A minibinder for inosine-5'-monophosphate dehydrogenase, one edit at a time

A tyrosine near the end of a long helix was the only aromatic residue in this site on inosine-5'-monophosphate dehydrogenase. The rest of the site ran back along that helix to a neighbouring helix and an arginine-bearing loop.

Target sequence: MKTVAQLLKLKDQKNQEVHQIKPDHMVLEALMKMAEKNVGALLVVENDEVLGIISERDYARKLVLHGRSSVGTPVRDIMVSPVITVNTHQTVDTCLGIMSDKRLRHLPVVEDGKLIGLLSIGDLVKEAIAEQAELIRQLEQYIRGE

Starting binder, a 68-residue design with three helices: WTEKFKRVLRLLEEILNGEGGNPEDQIKEAMKILKELMKFGDDDITDEDVEIYLQQRRILSKVLKKKQ

In silico complex, binder last:
């Protein structure tokens, strides 16, 4: 089972900036930055503190369905908070368990107090499926005596 | 989408219990479904999908142990 460190390396996220926004910026600004950087989520940071996570899903569910304006709604009003983080030594399955138990779709990766990356539910599930397919292939070899 | 995850889970349970016919055919079907599941995006994945995956992993571990 791969670790968070191994997954981040496969995603080519070494030295990649984790995109951020301030909590008093408007949701429209967050959406524009997500589009510009081709990402589905941003960390919400103020005074070097990670306060939360805002995503396109949060916009759709918390703002559009409730008829609120992205121009007049600050990020802090729809962000997911507080933040649960993981470290590089935890496994993909452990992270999926955390997401399932806490109903989270993103996990910031922090190691020695340093933000290293951000994992989405899609990143984790895709890797988990690939590993499950490999284990099933091993089962086939075992059944055939190979 | 969730139905595809459920189908893989059922196939693994059938292999564990010796049901549902030829294990090689069941494995081929499961592999086909897993390949199809690799093509989805983040918004297609539900909390239920994650729970089903975790169950599939537990069953697969049992099947591998049973074949020892």
């Amino acid at each position: 089972m791969k670790t968070v460190a191994q997954l981040l390396k496969l995603k080519d996220q070494k030295n990649q900036e984790v995109h951020q926004i301030k909590p008093d910026h408007m949701v429209l600004e967050a959406l524009m930055k997500m589009a510009e950087k081709n990402v589905g989520a941003l960390l919400v940071v103020e005074n070097d503190e990670v306060l939360g996570i805002i995503s396109e899903r949060d916009y759709a569910r918390k703002l559009v369905l409730h008829g609120r304006s992205s121009v007049g709604t600050p990020v802090r009003d729809i962000m997911v908070s507080p933040v649960i983080t993981v470290n590089t030594h935890q496994t993909v399955d452990t992270c999926l368990g955390i997401m399932s138990d806490k109903r989270l779709r993103h996990l910031p990766v922090v190691e020695d107090g340093k933000l290293i990356g951000l994992l989405s539910i899609g990143d984790l599930v895709k890797e988990a499926i690939a590993e499950q397919a490999e284990l099933i292939r091993q089962l086939e070899q075992y059944i055939r005596g190979e | 989408w969730t139905e595809k995850f459920k189908r893989v889970l059922r196939l693994l349970e059938e292999i564990l219990n010796g049901e549902g016919g030829n294990p090689e055919d069941q494995i081929k079907e499961a592999m086909k479904i897993l390949k199809e599941l690799m093509k989805f995006g983040d918004d297609d994945i539900t909390d239920e999908d994650v729970e089903i995956y975790l169950q599939q992993r537990r069953i697969l571990s049992k099947v591998l142990k049973k074949k020892q």

All structures and binding outcomes here came from computation, and none was measured.

At the start, the binder's second and third helices lay along the target's long helix, and the loop between them reached target R105 and S120. Each candidate was made from the best design so far and compared with it.

The first candidate, K67Y, at the end of the binder's third helix, was predicted to improve binding greatly. Lysine had rested against target Y142, whereas tyrosine also reached L139 and I143. A broad ring probably covered this hydrophobic patch better than a thin, charged chain. The edit was carried forward.

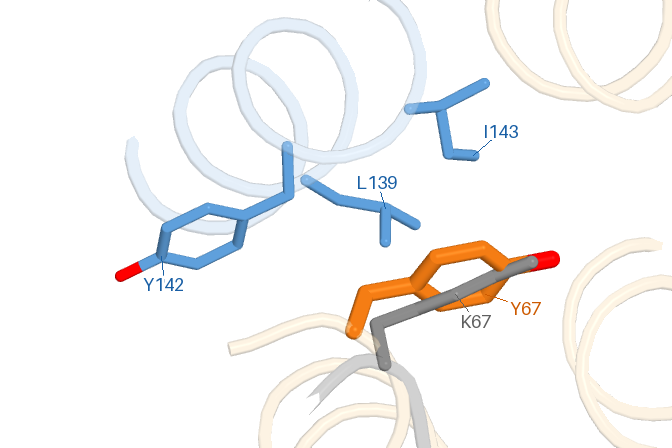
K67Y beside target L139, Y142 and I143, with the old side chain in gray, the new one in orange and target residues in blue. In every panel, a dashed line is a polar contact in that particular model; the text follows the consensus of the predictions, so the two can differ.

Y53L, earlier in the third helix, left predicted binding about the same and was not kept. Tyrosine had hydrogen-bonded to target D93 and touched L96, A128 and Q132, while leucine settled against V125 and A128. The new nonpolar contact may have offset what was lost.

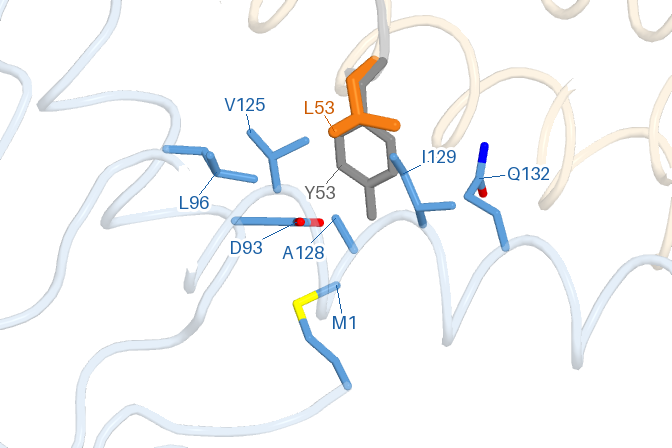
Y53L among target D93, L96, V125, A128 and Q132.

The calculation strongly disfavored Y67G. Glycine has no side chain, so the packing against target L139, Y142 and I143 shrank to a graze of Y142, and binder L64 lost its contact with Y142 too. Leaving the patch uncovered was the likely cost, despite new contacts from the binder's first helix.

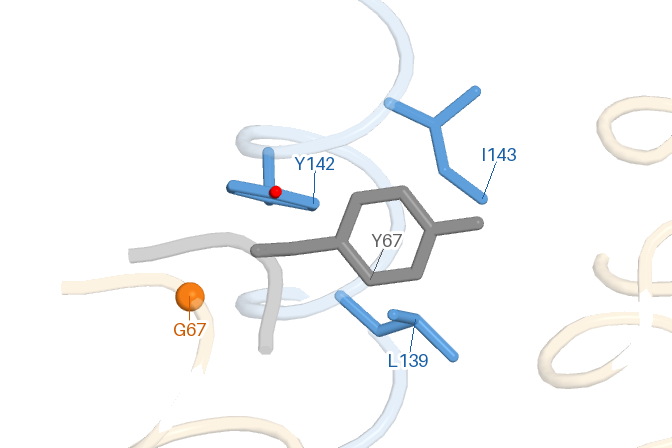
Y67G with target L139, Y142 and I143.

D43G, in the loop between the second and third helices, was expected to make little difference and was set aside. Aspartate and glycine alike only brushed target R57 and R105, which suggested that the side chain contributed little in this design.

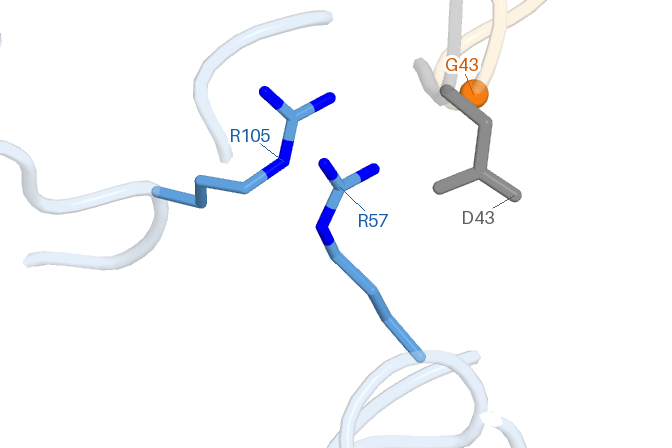
D43G near target R57 and R105.

Y67R was expected to hurt badly. Arginine stayed against target Y142, made a backbone hydrogen bond to it and formed a salt bridge with E146, but gave up L139 and I143. Exposed polar interactions compete with water, and these apparently could not replace the ring's hydrophobic coverage.

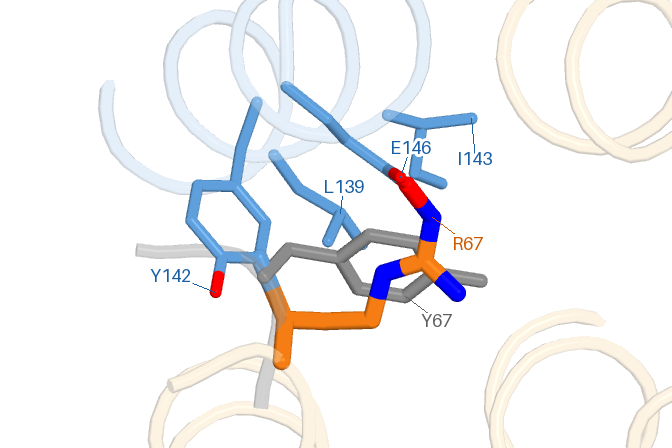
Y67R alongside target L139, Y142, I143 and E146.

The loop edit D42S was predicted to impair binding. Aspartate had hydrogen-bonded to target S120 and, through its backbone, to R105. Serine made no lasting contact, and nearby binder F40 slipped off target G122 and V125. The longer, charged side chain probably helped hold this stretch of loop in place.

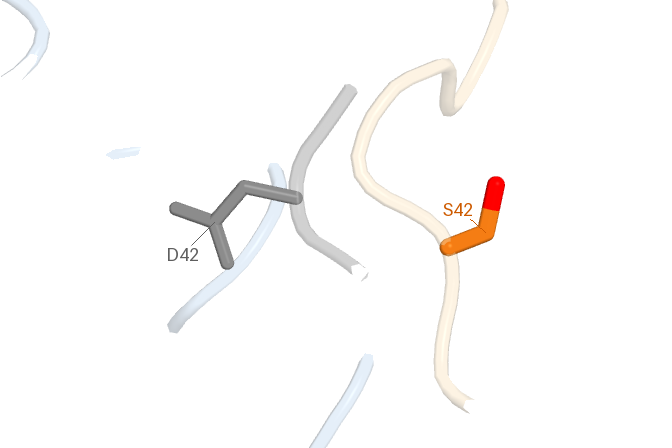
D42S, with the old binder laid onto the new pose.

With I27F, in the second helix, predicted binding was essentially unchanged, so isoleucine stayed. Phenylalanine retained the contacts with target L139, E140 and I143 and added I136. Neighbours shifted, however, and binder M31 left target A133 for E140, so gains and losses may have cancelled.

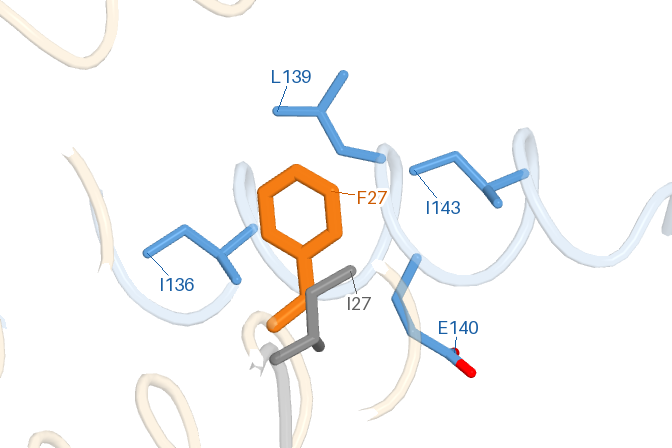
I27F with target I136, L139, E140 and I143.

The calculation was indifferent to E24D, near the start of the second helix, and it was not adopted. Glutamate had formed a salt bridge with target R144, whereas the shorter aspartate scarcely reached I143 or R144. That bridge seemed to be worth little.

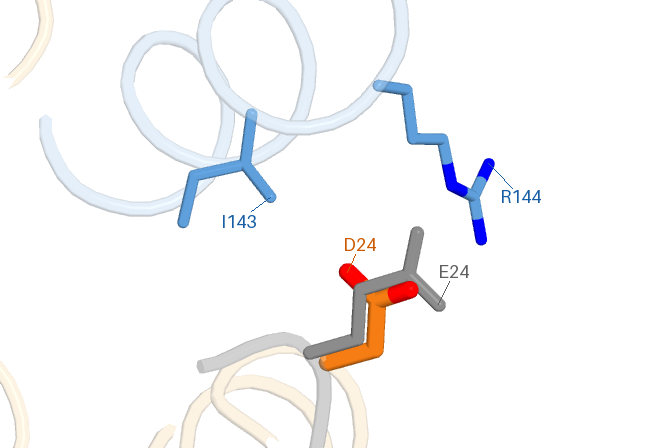
E24D near target I143 and R144.

V50M, in the third helix, was disfavored by the calculation. Both side chains sat against target L96 and I121, so the contacts did not explain the result. Binder R57 lost touch with target L135, but that also happened in neutral candidates. Possibly the long, flexible methionine fitted less comfortably than compact valine.

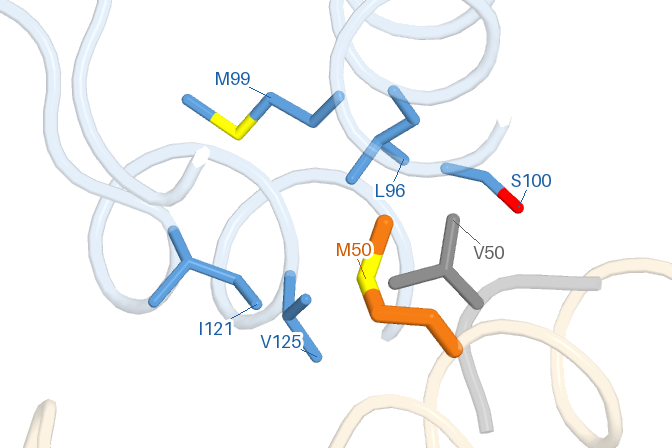
V50M among target L96, M99, S100, I121 and V125.

E24Q was expected neither to help nor to hurt, and glutamate remained. The uncharged glutamine traded the salt bridge with target R144 for packing against I143. Together with E24D, this suggested that neither the length nor the charge of this side chain was critical.

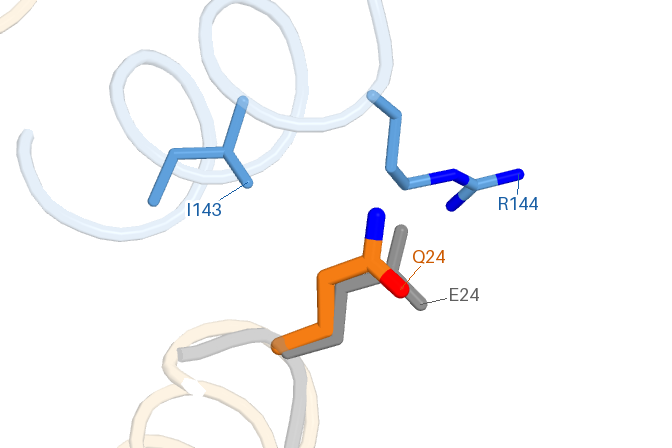
E24Q beside target I143 and R144.

At the end of the second helix, M38I was predicted to impair binding. Methionine had lain across target K126 and I129, while isoleucine met I129 and A130. In the adjoining loop, binder D42 gained a salt bridge with target K126 but lost its backbone hydrogen bond to R105. Isoleucine branches close to the backbone, and that shape may have disturbed the seating of the loop.

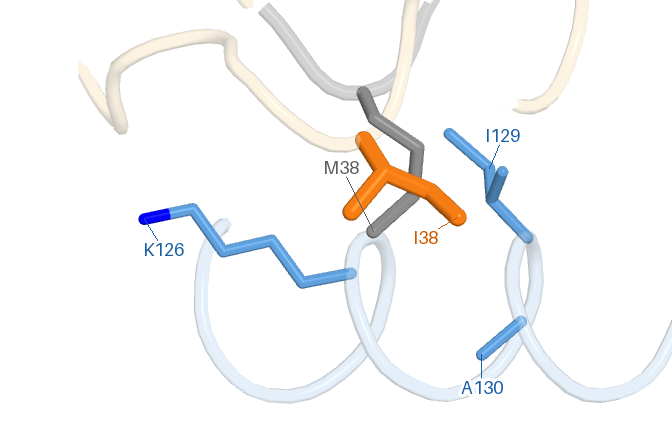
M38I with target K126, I129 and A130.

D47F, at the start of the third helix, was favored by the calculation. Aspartate had formed a salt bridge with target R103, whereas phenylalanine nestled among M99, R103, L104, R105 and I121. Arginines offer hydrocarbon stems and flat faces as well as charge, which probably made this a good seat for a ring. Elsewhere, binder D43 gained a backbone hydrogen bond to target R57, and binder E51 a hydrogen bond to target S100. The best design so far became K67Y+D47F.

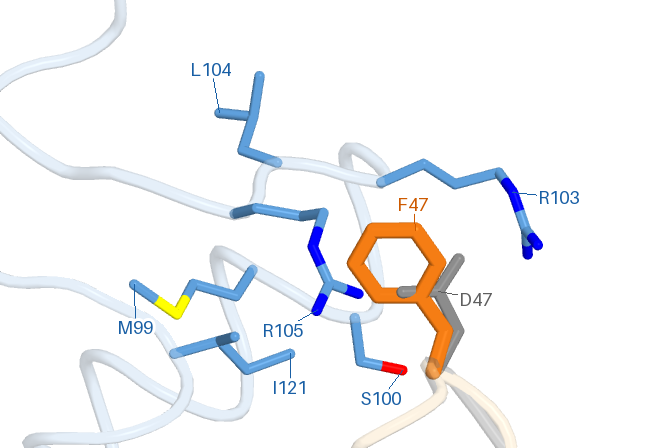
D47F among target M99, R103, L104, R105 and I121.

F47E was expected to hurt. Glutamate touched target R103 and formed a salt bridge with R105, but lost the ring's contacts with M99, L104 and I121. As with the original aspartate, pairing charges appeared less useful here than filling the space.

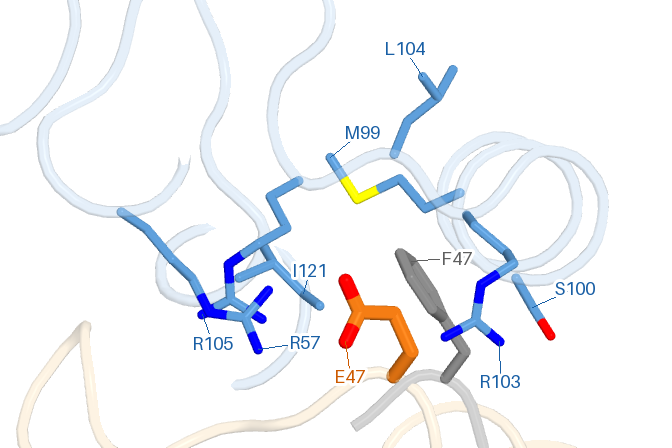
F47E with target M99, R103, L104, R105 and I121.

In the loop, D44E had no appreciable effect on predicted binding and was dropped. Neither acid made a persistent contact with the target, so the extra length presumably had nothing to act on.

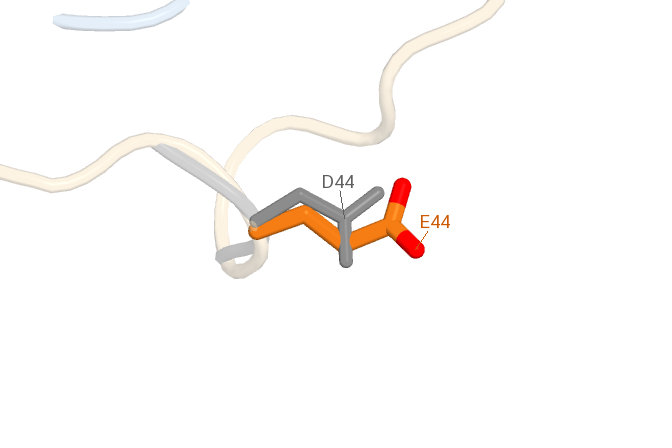
D44E, with no target residue close enough to be drawn.

F47H came out about level in the calculation, and phenylalanine was retained. Histidine covered less of the site, leaning on target R103 and L104, but added a hydrogen bond to the backbone of L104. Since both rings fared better than the acids, a flat side chain without negative charge may have mattered more than hydrophobicity alone.

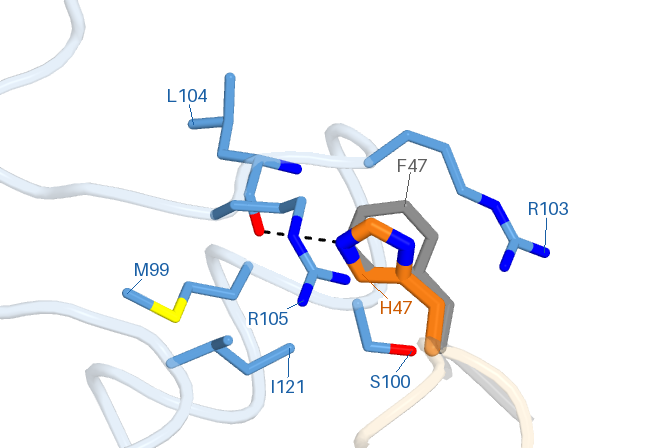
F47H beside target M99, R103, L104, R105 and I121.

Y53L, now made with F47 present, again left predicted binding about where it was and was not kept. Leucine once more gave up the hydrogen bond to target D93 and lay against V125 and A128. Binder L54 reached target L96 and binder R57 reached target D93 and A128, so neighbours may have taken over the tyrosine's role.

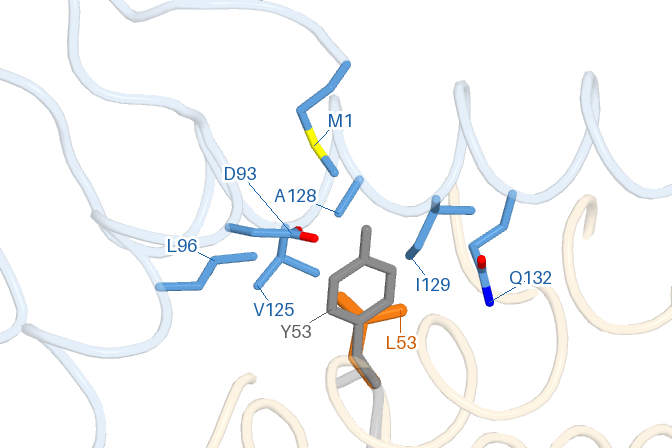
Y53L with target D93, L96, V125, A128 and Q132.

The loop edit D43P was predicted to impair binding severely. In the best design so far, aspartate held target R57 through a salt bridge and a backbone hydrogen bond. Proline kept neither, and binder D42 lost its hydrogen bonds to target R105 and S120. Glycine had been tolerated, though before those bonds to target R57 formed, so the likelier cause was proline's constrained backbone, which lacks an amide hydrogen and could have reshaped the loop.

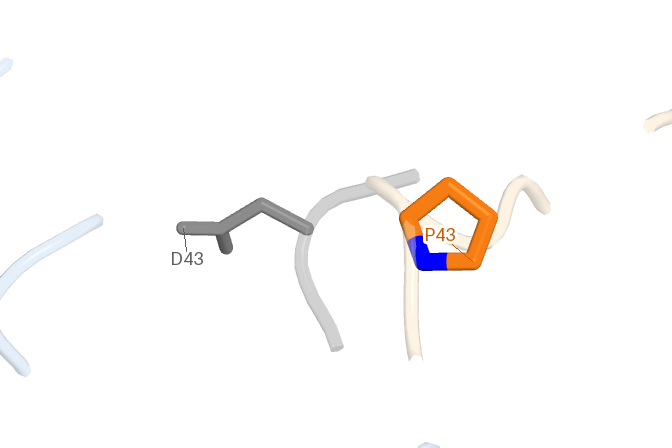
D43P, with the old binder superimposed on the new pose.

The best design overall was K67Y+D47F, which the calculation strongly favored over the start.

Final sequence: WTEKFKRVLRLLEEILNGEGGNPEDQIKEAMKILKELMKFGDDDITFEDVEIYLQQRRILSKVLKKYQ

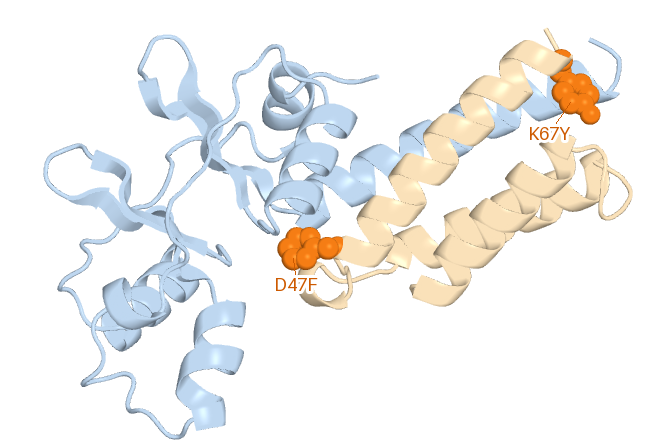
The whole final complex, with the target in pale blue, the binder in pale orange and the side chains changed by K67Y+D47F as orange spheres.

The predictions favored a binder with a ring at each end of its third helix. At position 67, tyrosine covered the target patch around L139 and I143 and outranked lysine, arginine and glycine. At position 47, phenylalanine or histidine suited the surface around target R103 and L104 better than an acid. The calculation also preferred compact valine at 50, against target L96 and I121, unbranched methionine at 38, across target K126 and I129, and aspartate at 42, hydrogen-bonded to target S120.

Binder positions 24, 27, 44 and 53 tolerated the substitutions tried. The predictions argued against trading either ring for a salt bridge, lengthening position 50 to methionine, and unsettling the connecting loop with isoleucine at 38, serine at 42 or, above all, proline at 43.